# Nanobody side chains at the surface of a DUF1902 protein

The target is a bacterial DUF1902 domain-containing protein.

Target sequence: MPNKVEFHIEALWDEQAHVWVATSEDVPGLATEADTQEALMEKLNMMVPELLVLNGVRIGKKTQIEVLSKRKALLPIAP

Starting nanobody, numbered sequentially rather than by an antibody scheme: EVQLVESGGGVVQPGGSLRLSCVASRIDIRYTVMAWYRQTPGNQRDWLATIWRSGRQLYADSVKGRFTVSRDNAKNTVYLQMNSLRPEDTALYYCRDTDTGYWGQGTLVTVSS

Computed backbone of the complex, before any changes:
Amino acid sequence: MPNKVEFHIEALWDEQAHVWVATSEDVPGLATEADTQEALMEKLNMMVPELLVLNGVRIGKKTQIEVLSKRKALLPIAP
Amino acid sequence: EVQLVESGGGVVQPGGSLRLSCVASRIDIRYTVMAWYRQTPGNQRDWLATIWRSGRQLYADSVKGRFTVSRDNAKNTVYLQMNSLRPEDTALYYCRDTDTGYWGQGTLVTVSS
């Protein structure tokens, strides 16, 4: 098994659903959503270790995730 | 506690179709992300498909185009429609509440001639 220490997660803001949607090509089966980035990180901290074990990946003290987040927003215009 | 009960498994010929059901209790599936997995003896569970609260869907490459995940919120049920079944699809199929990590008991699908 490759001894990977950093796993990349993409978080996209879903404008219609008003949530952050998280997926990852590095963590097969990772699919979740949360209202805030803080709640998303809390879910990811719980979910990613379990999924890595399910996928046969060893994790250690230096294992970490990197979350890249994208959100577009229209600038507000004063009335 | 969350309970998930899969059903709809059975024996089918190659090329056939099955529809699996996952009835949830003590959670409201309108507010959670649900997924399907499968497992063959001696192997890890493989992720197949996920359906978000919004209805957004994601599929593993191995089943894309053949399997469709859906939900019926009135029945608190998630479905997996499996078409063009192959012998390698033979497995025990599980649904999962991805937010809490709970698994169902599984339903067996056997594809053989």

Every structure here is a computed model, and every verdict on binding is a prediction drawn from it, not a measurement.

## The binder's loops around target A31

In the starting design, the first reference, binder V33 in CDR1 rests on target E33. In CDR2, W52 covers target V21, T23, A31, T32 and E33 and hydrogen-bonds to the T32 backbone, while L58 grazes target T23. Is the V33H + W52M + L58K variant a stronger binder?

No, it is predicted to bind about as well, and the reference stays. H33 meets target A31 and T32, M52 reaches only T23 and A31, and K58 forms a salt bridge with target E25. Binder R56 loses its bridge to target D14, so gains and losses may cancel.

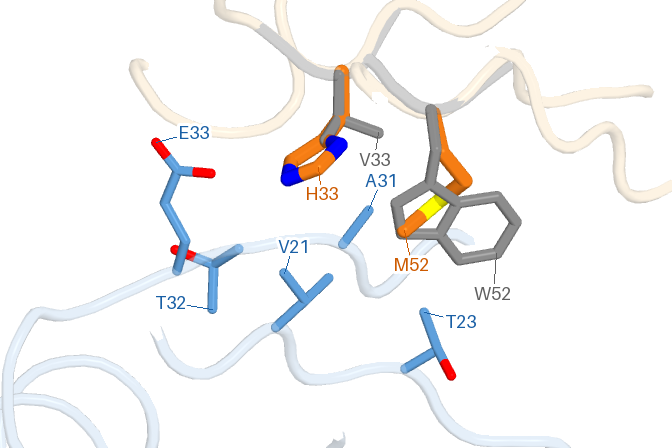
W52M and V33H near target V21, T23 and A31 to E33, with the old binder laid onto the new pose, old side chains in gray, new ones in orange and target residues in blue. Each close-up shows one of several predicted models, with close polar atoms joined by dashes; the text goes by what most predictions agree on, which may be fewer bonds.

Binder T98 in CDR3 lightly brushes target A31 and M47. Is T98M something I'd regret ordering, binding-wise?

No, it improves predicted binding and becomes the reference. M98 also makes only light contact, but extends it to target G29 and L51, and framework Y37 settles against target L54. A longer, flexible, nonpolar side chain probably suits this greasy patch.

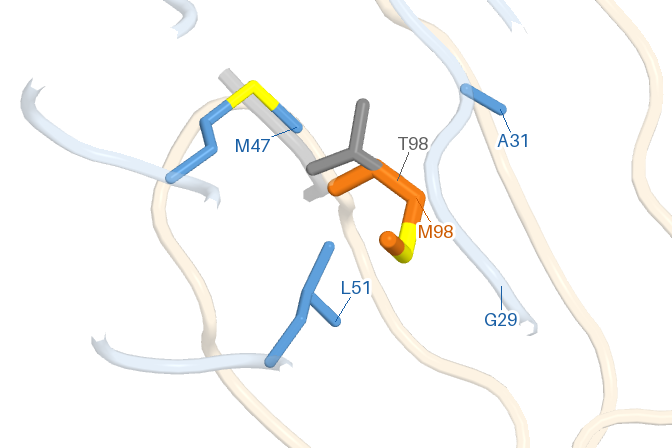
T98M beside target G29, A31, M47 and L51.

Binder L58 now lies against target T23. Is binding lost with L58I?

Yes, predicted binding declines sharply, and the change is dropped. I58 only skims target A31, W52 loses its hydrogen bond, and Y37 leaves target L54. Isoleucine branches closer to the backbone, which may fit poorly among these particular neighbours.

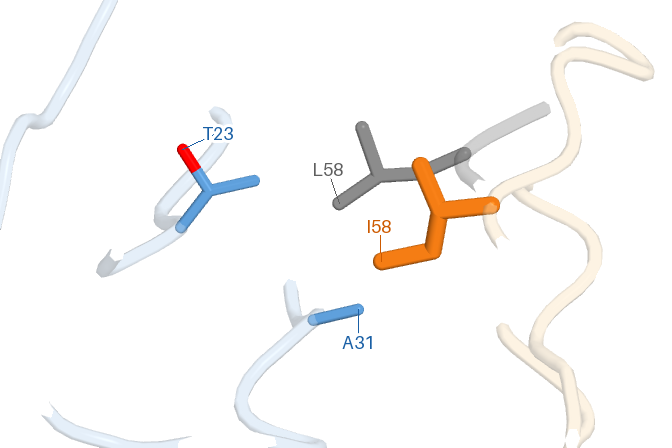
L58I beside target T23 and A31.

## The loops facing target D14, E33 and M47

In CDR2, binder R53 forms a salt bridge with target E33, R56 forms one with target D14, and S54 sits at the edge of D14 and A17. Does R53L + S54K + R56Y make the binder stick better to the target?

No, it makes modelled binding far worse. The design has no reliable placement, so its contacts cannot be read. Removing both arginines from an acidic surface is a plausible cause, though no change is isolated.

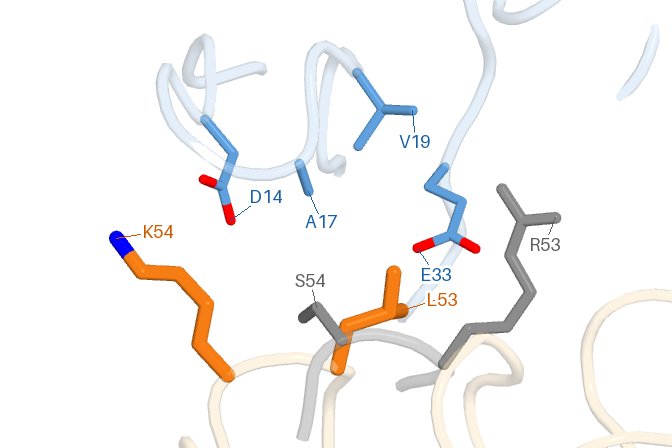
R53L and S54K with target D14, A17, V19 and E33.

Binder W52 spans the target patch from V21 to E33, R56 pairs with target D14, and M98 lies loosely by target M47 and L51. If the W52M + R56Y + M98F variant were made, would it lose grip on the target?

Yes, its grip is expected to loosen greatly. No trustworthy complex emerges. W52M was tolerated in another combination, which casts some suspicion on the lost charge at 56 or the rigid ring at 98, but blame cannot be assigned.

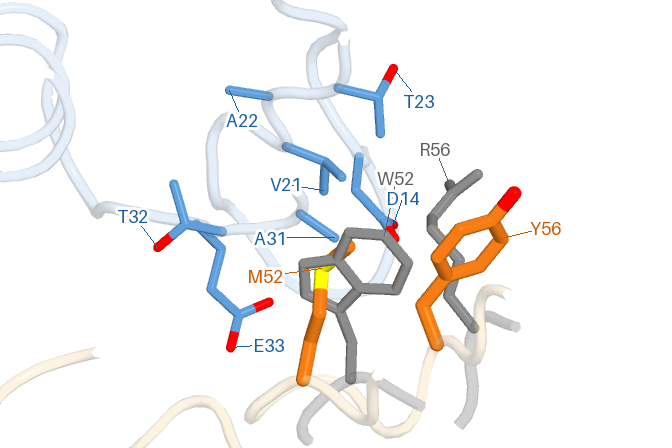
W52M and R56Y with target D14, V21 to T23 and A31 to E33.

Binder M98 makes glancing contact with target G29, A31, M47 and L51. Is the M98K variant a stronger binder?

No, it is predicted to be much weaker, so methionine stays. The model cannot place this design with confidence. Lysine is similarly long and flexible, which suggests that its charge is unwelcome among these nonpolar residues.

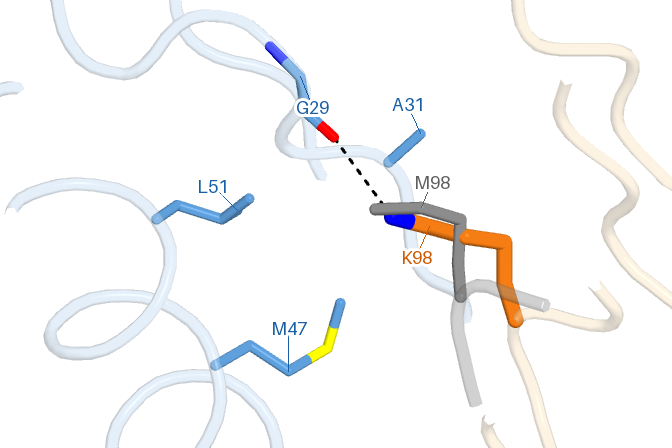
M98K with target G29, A31, M47 and L51.

Binder V33 touches target A31 and E33, while R53 and R56 pair with target E33 and D14. Would I regret ordering V33Y + R53H + R56K?

Probably; computed binding gets far worse, and the reference holds. The binding position becomes uncertain. Tyrosine may crowd the interface, and mostly neutral histidine and shorter lysine may weaken the salt bridges, but these effects cannot be separated.

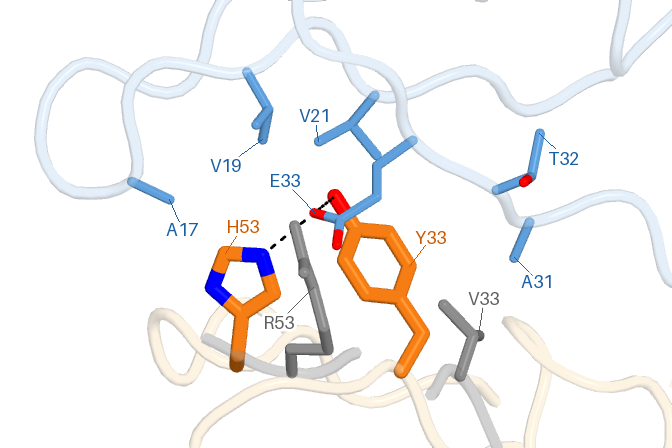
V33Y and R53H with target A17, V19, V21 and A31 to E33.

Binder S54 is just within reach of target D14 and A17. Is binding lost with S54D?

Yes, predicted binding falls steeply, and serine is kept. No dependable arrangement is found. The likely problem is a new negative charge close to target D14, on a loop that also faces target E33.

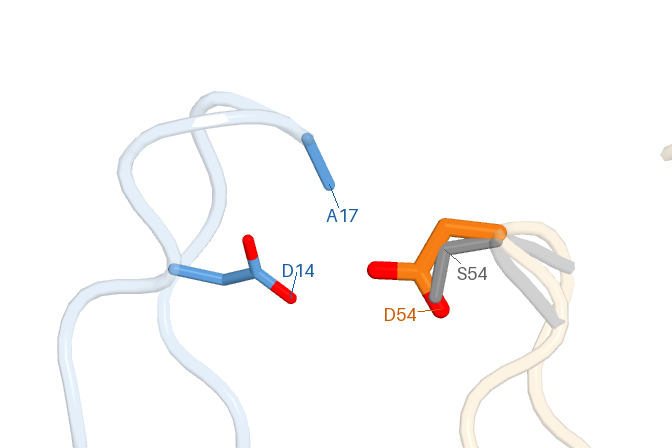
S54D near target D14 and A17, with the variant laid onto the earlier design's pose.

## CDR1 and binder position 52

Binder W52 lies across target V21, T23, A31 and E33 and hydrogen-bonds to the backbone of target T32. In your view, does W52F make the binder stick better?

No, it makes predicted binding much worse and is set aside. F52 retains target V21, A31 and E33 but loses T23 and the hydrogen bond, and binder Y37 parts from target L54. The smaller ring seems to give up contacts without supplying replacements.

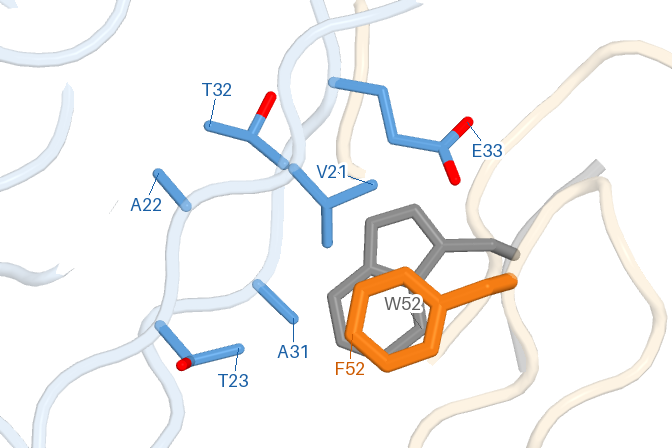
W52F against target V21 to T23 and A31 to E33.

The binder's own T32, in CDR1, has no consistent contact with the target. If the T32E variant were made, would it lose grip?

No, its modelled grip tightens, and this design becomes the reference. E32 has no stable partner on the target either, so the contacts do not explain the gain.

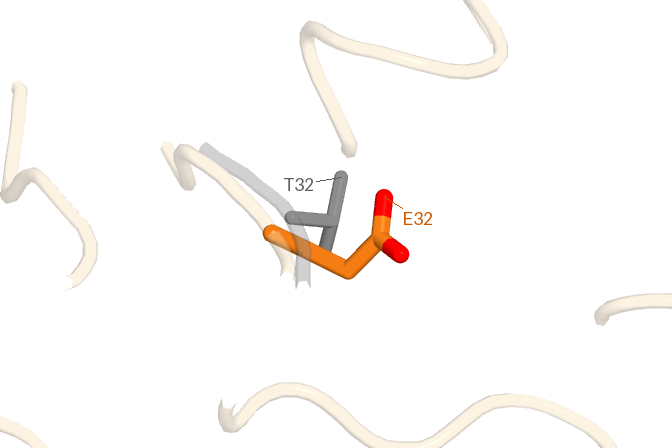
Binder T32E, with no target residue close enough to be drawn.

Binder W52 still has its backbone hydrogen bond and covers target V21, T23, A31 and E33. Is the W52L variant a stronger binder?

No, it is predicted to be weaker, and the reference is unchanged. L52 touches target V21, A31, T32 and E33, without T23 or the hydrogen bond. Binder R53 gains a backbone hydrogen bond to target E33 but nears positive K43, and V33 loses target A31. The rearrangement apparently repays only part of what tryptophan supplied.

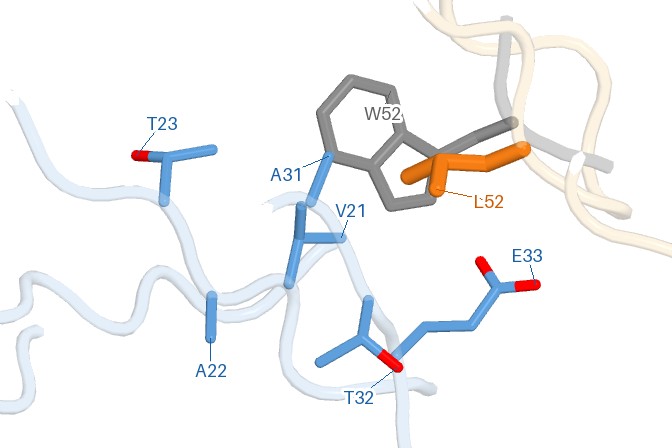
W52L against target V21 to T23 and A31 to E33.

Binder V33 sits on target A31 and E33. Is V33I something I'd regret ordering?

Not really; predicted binding is about unchanged, though the design is not adopted. I33 adds target T32, and framework W47 picks up target P28. Meanwhile target K43 loses its salt bridge with binder D99 and lies close to binder R53, which may offset the extra packing.

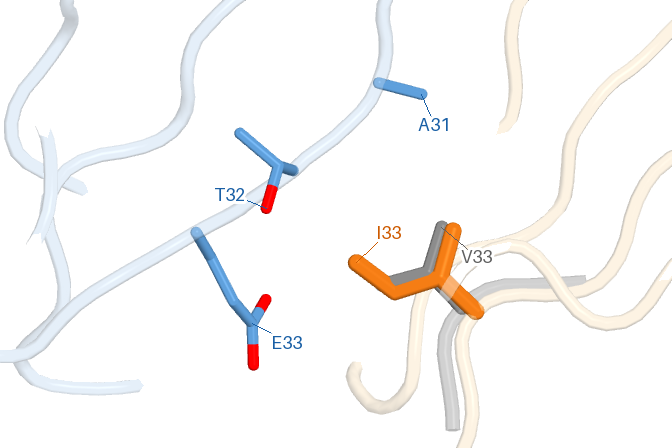
V33I beside target A31, T32 and E33.

In the reference, binder V33 and W52 share target A31 and E33, while W52 and L58 share target T23. Is binding lost with V33I + W52L + L58I?

No, predicted binding improves, and all three changes enter the reference. I33 rests on target T32, L52 on V21 and A31 to E33, and I58 on T23 and A31. Binder R53 gains the backbone hydrogen bond to target E33, although D99 again loses target K43.

Singly, these changes were neutral or harmful, with L58I tested on an earlier reference. They appear to fit as a set, perhaps because the isoleucines fill in around the smaller residue at 52.

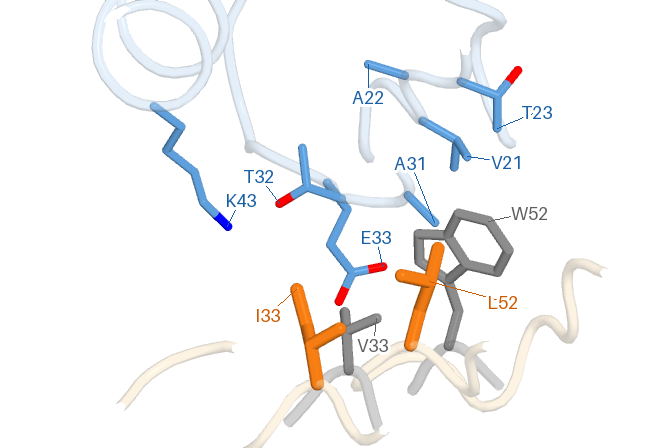
W52L and V33I with target V21 to T23, A31 to E33 and K43.

## Along CDR2

Binder T50 sits against target A31. Does T50Y help the binder stick to the target?

No, modelled binding is far worse, so threonine remains. The design finds no convincing position, and a large ring probably lacks room where the two proteins approach so closely.

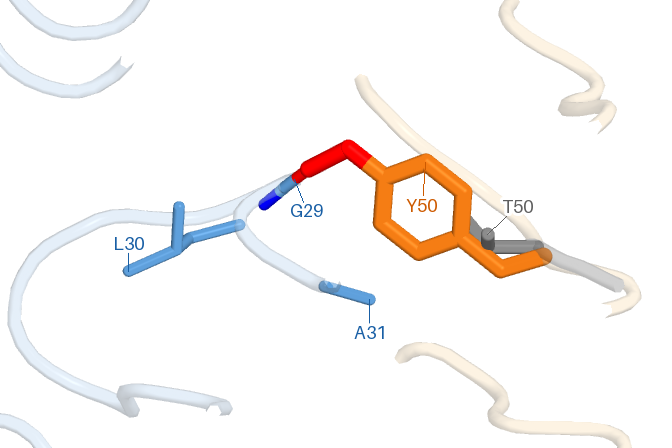
T50Y with target G29, L30 and A31.

Binder S54 now hydrogen-bonds to target E33 through both backbone and side chain. Would the S54N variant lose grip on the target?

Yes, its grip is predicted to loosen, and the change is discarded. N54 touches target A17 instead of bonding to E33, and binder L52 also loses E33. Serine's short hydroxyl group seems better placed to reach that carboxylate.

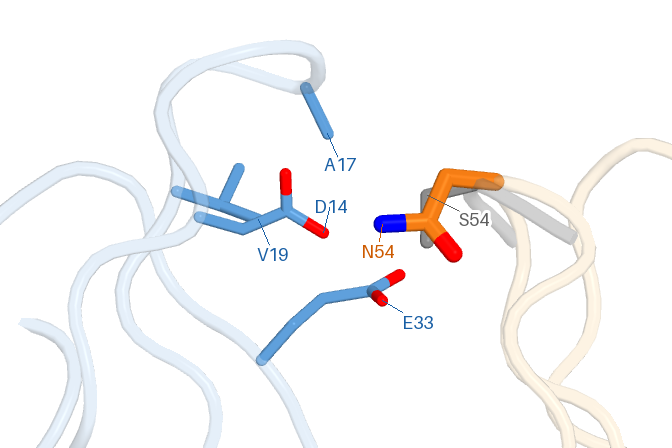
S54N with target D14, A17, V19 and E33.

Binder L52 nestles among target V21, A31, T32 and E33. Is the L52H variant a stronger binder?

No, it is computed to be far weaker, and leucine stays. With no reliable complex to inspect, one inference is that a polar ring is costly to bury against target V21 and A31.

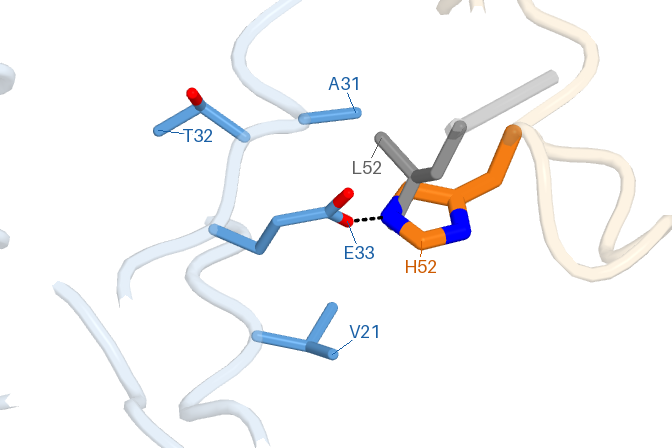
L52H with target V21, A31, T32 and E33.

Binder I58 contacts target T23 and A31. Would I regret ordering I58F, binding-wise?

Not really; expected binding is much the same, and the reference keeps isoleucine. F58 adds target V21, but binder S54 loses its hydrogen bonds to target E33 and W47 leaves target P28. The broader packing may just balance those losses.

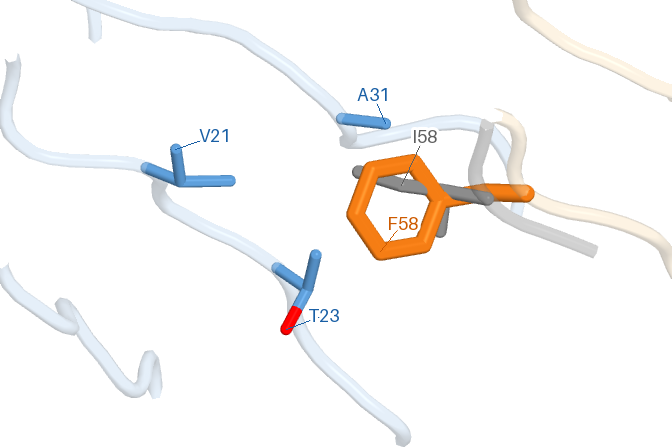
I58F beside target V21, T23 and A31.

Binder R53 holds target E33 by a salt bridge and a backbone hydrogen bond, with target K43 nearby. Is binding lost with R53K?

No, it is preserved in the prediction, and the reference stays. K53 keeps the backbone bond and lies against E33 without the salt bridge, still near K43. That bridge therefore seems dispensable in this setting.

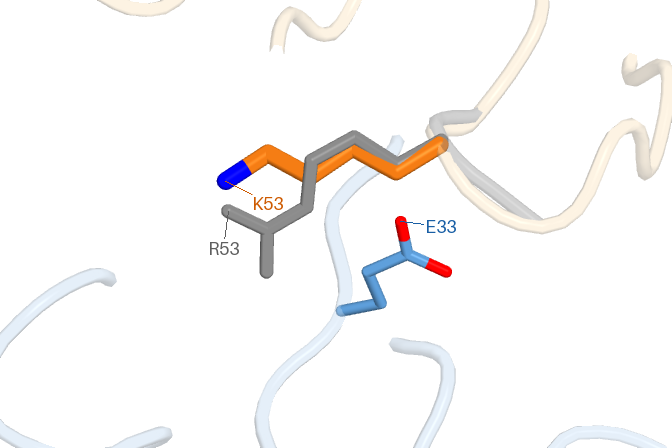
R53K beside target E33.

## The interface as a whole

The best design is T32E + V33I + W52L + L58I + T98M. Its interface is modelled with confidence, and it is predicted to bind far better than the start.

Final sequence: EVQLVESGGGVVQPGGSLRLSCVASRIDIRYEIMAWYRQTPGNQRDWLATILRSGRQIYADSVKGRFTVSRDNAKNTVYLQMNSLRPEDTALYYCRDMDTGYWGQGTLVTVSS

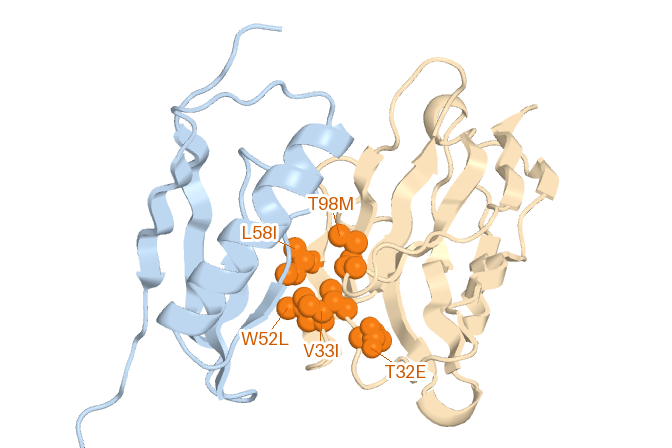
The whole final complex, with the target in pale blue, the binder in pale orange and side chains that differ from the start as orange spheres.

At the centre, the predictions favor nonpolar side chains that jointly cover target V21, T23 and A31 to E33. Binder I33, L52 and I58 do this as a set, next to a small T50. Phenylalanine is tolerated at 58, but tyrosine at 50 and a lone change to phenylalanine or histidine at 52 are best avoided.

Facing target E33 and D14, they favor arginine or lysine at binder 53, serine at 54 and arginine at 56, although R56 was never changed alone. Asparagine at 54 weakens predicted binding, and aspartate weakens it greatly.

Along the target's helix, they favor flexible, uncharged methionine at binder 98 and strongly disfavor lysine. Binder R96 pairs with target E50, Y37 and W103 meet target L54, and W47 covers the loop at target P28 and G29, though none of these was varied. Glutamate at binder 32 is also favored, without any steady contact to account for it.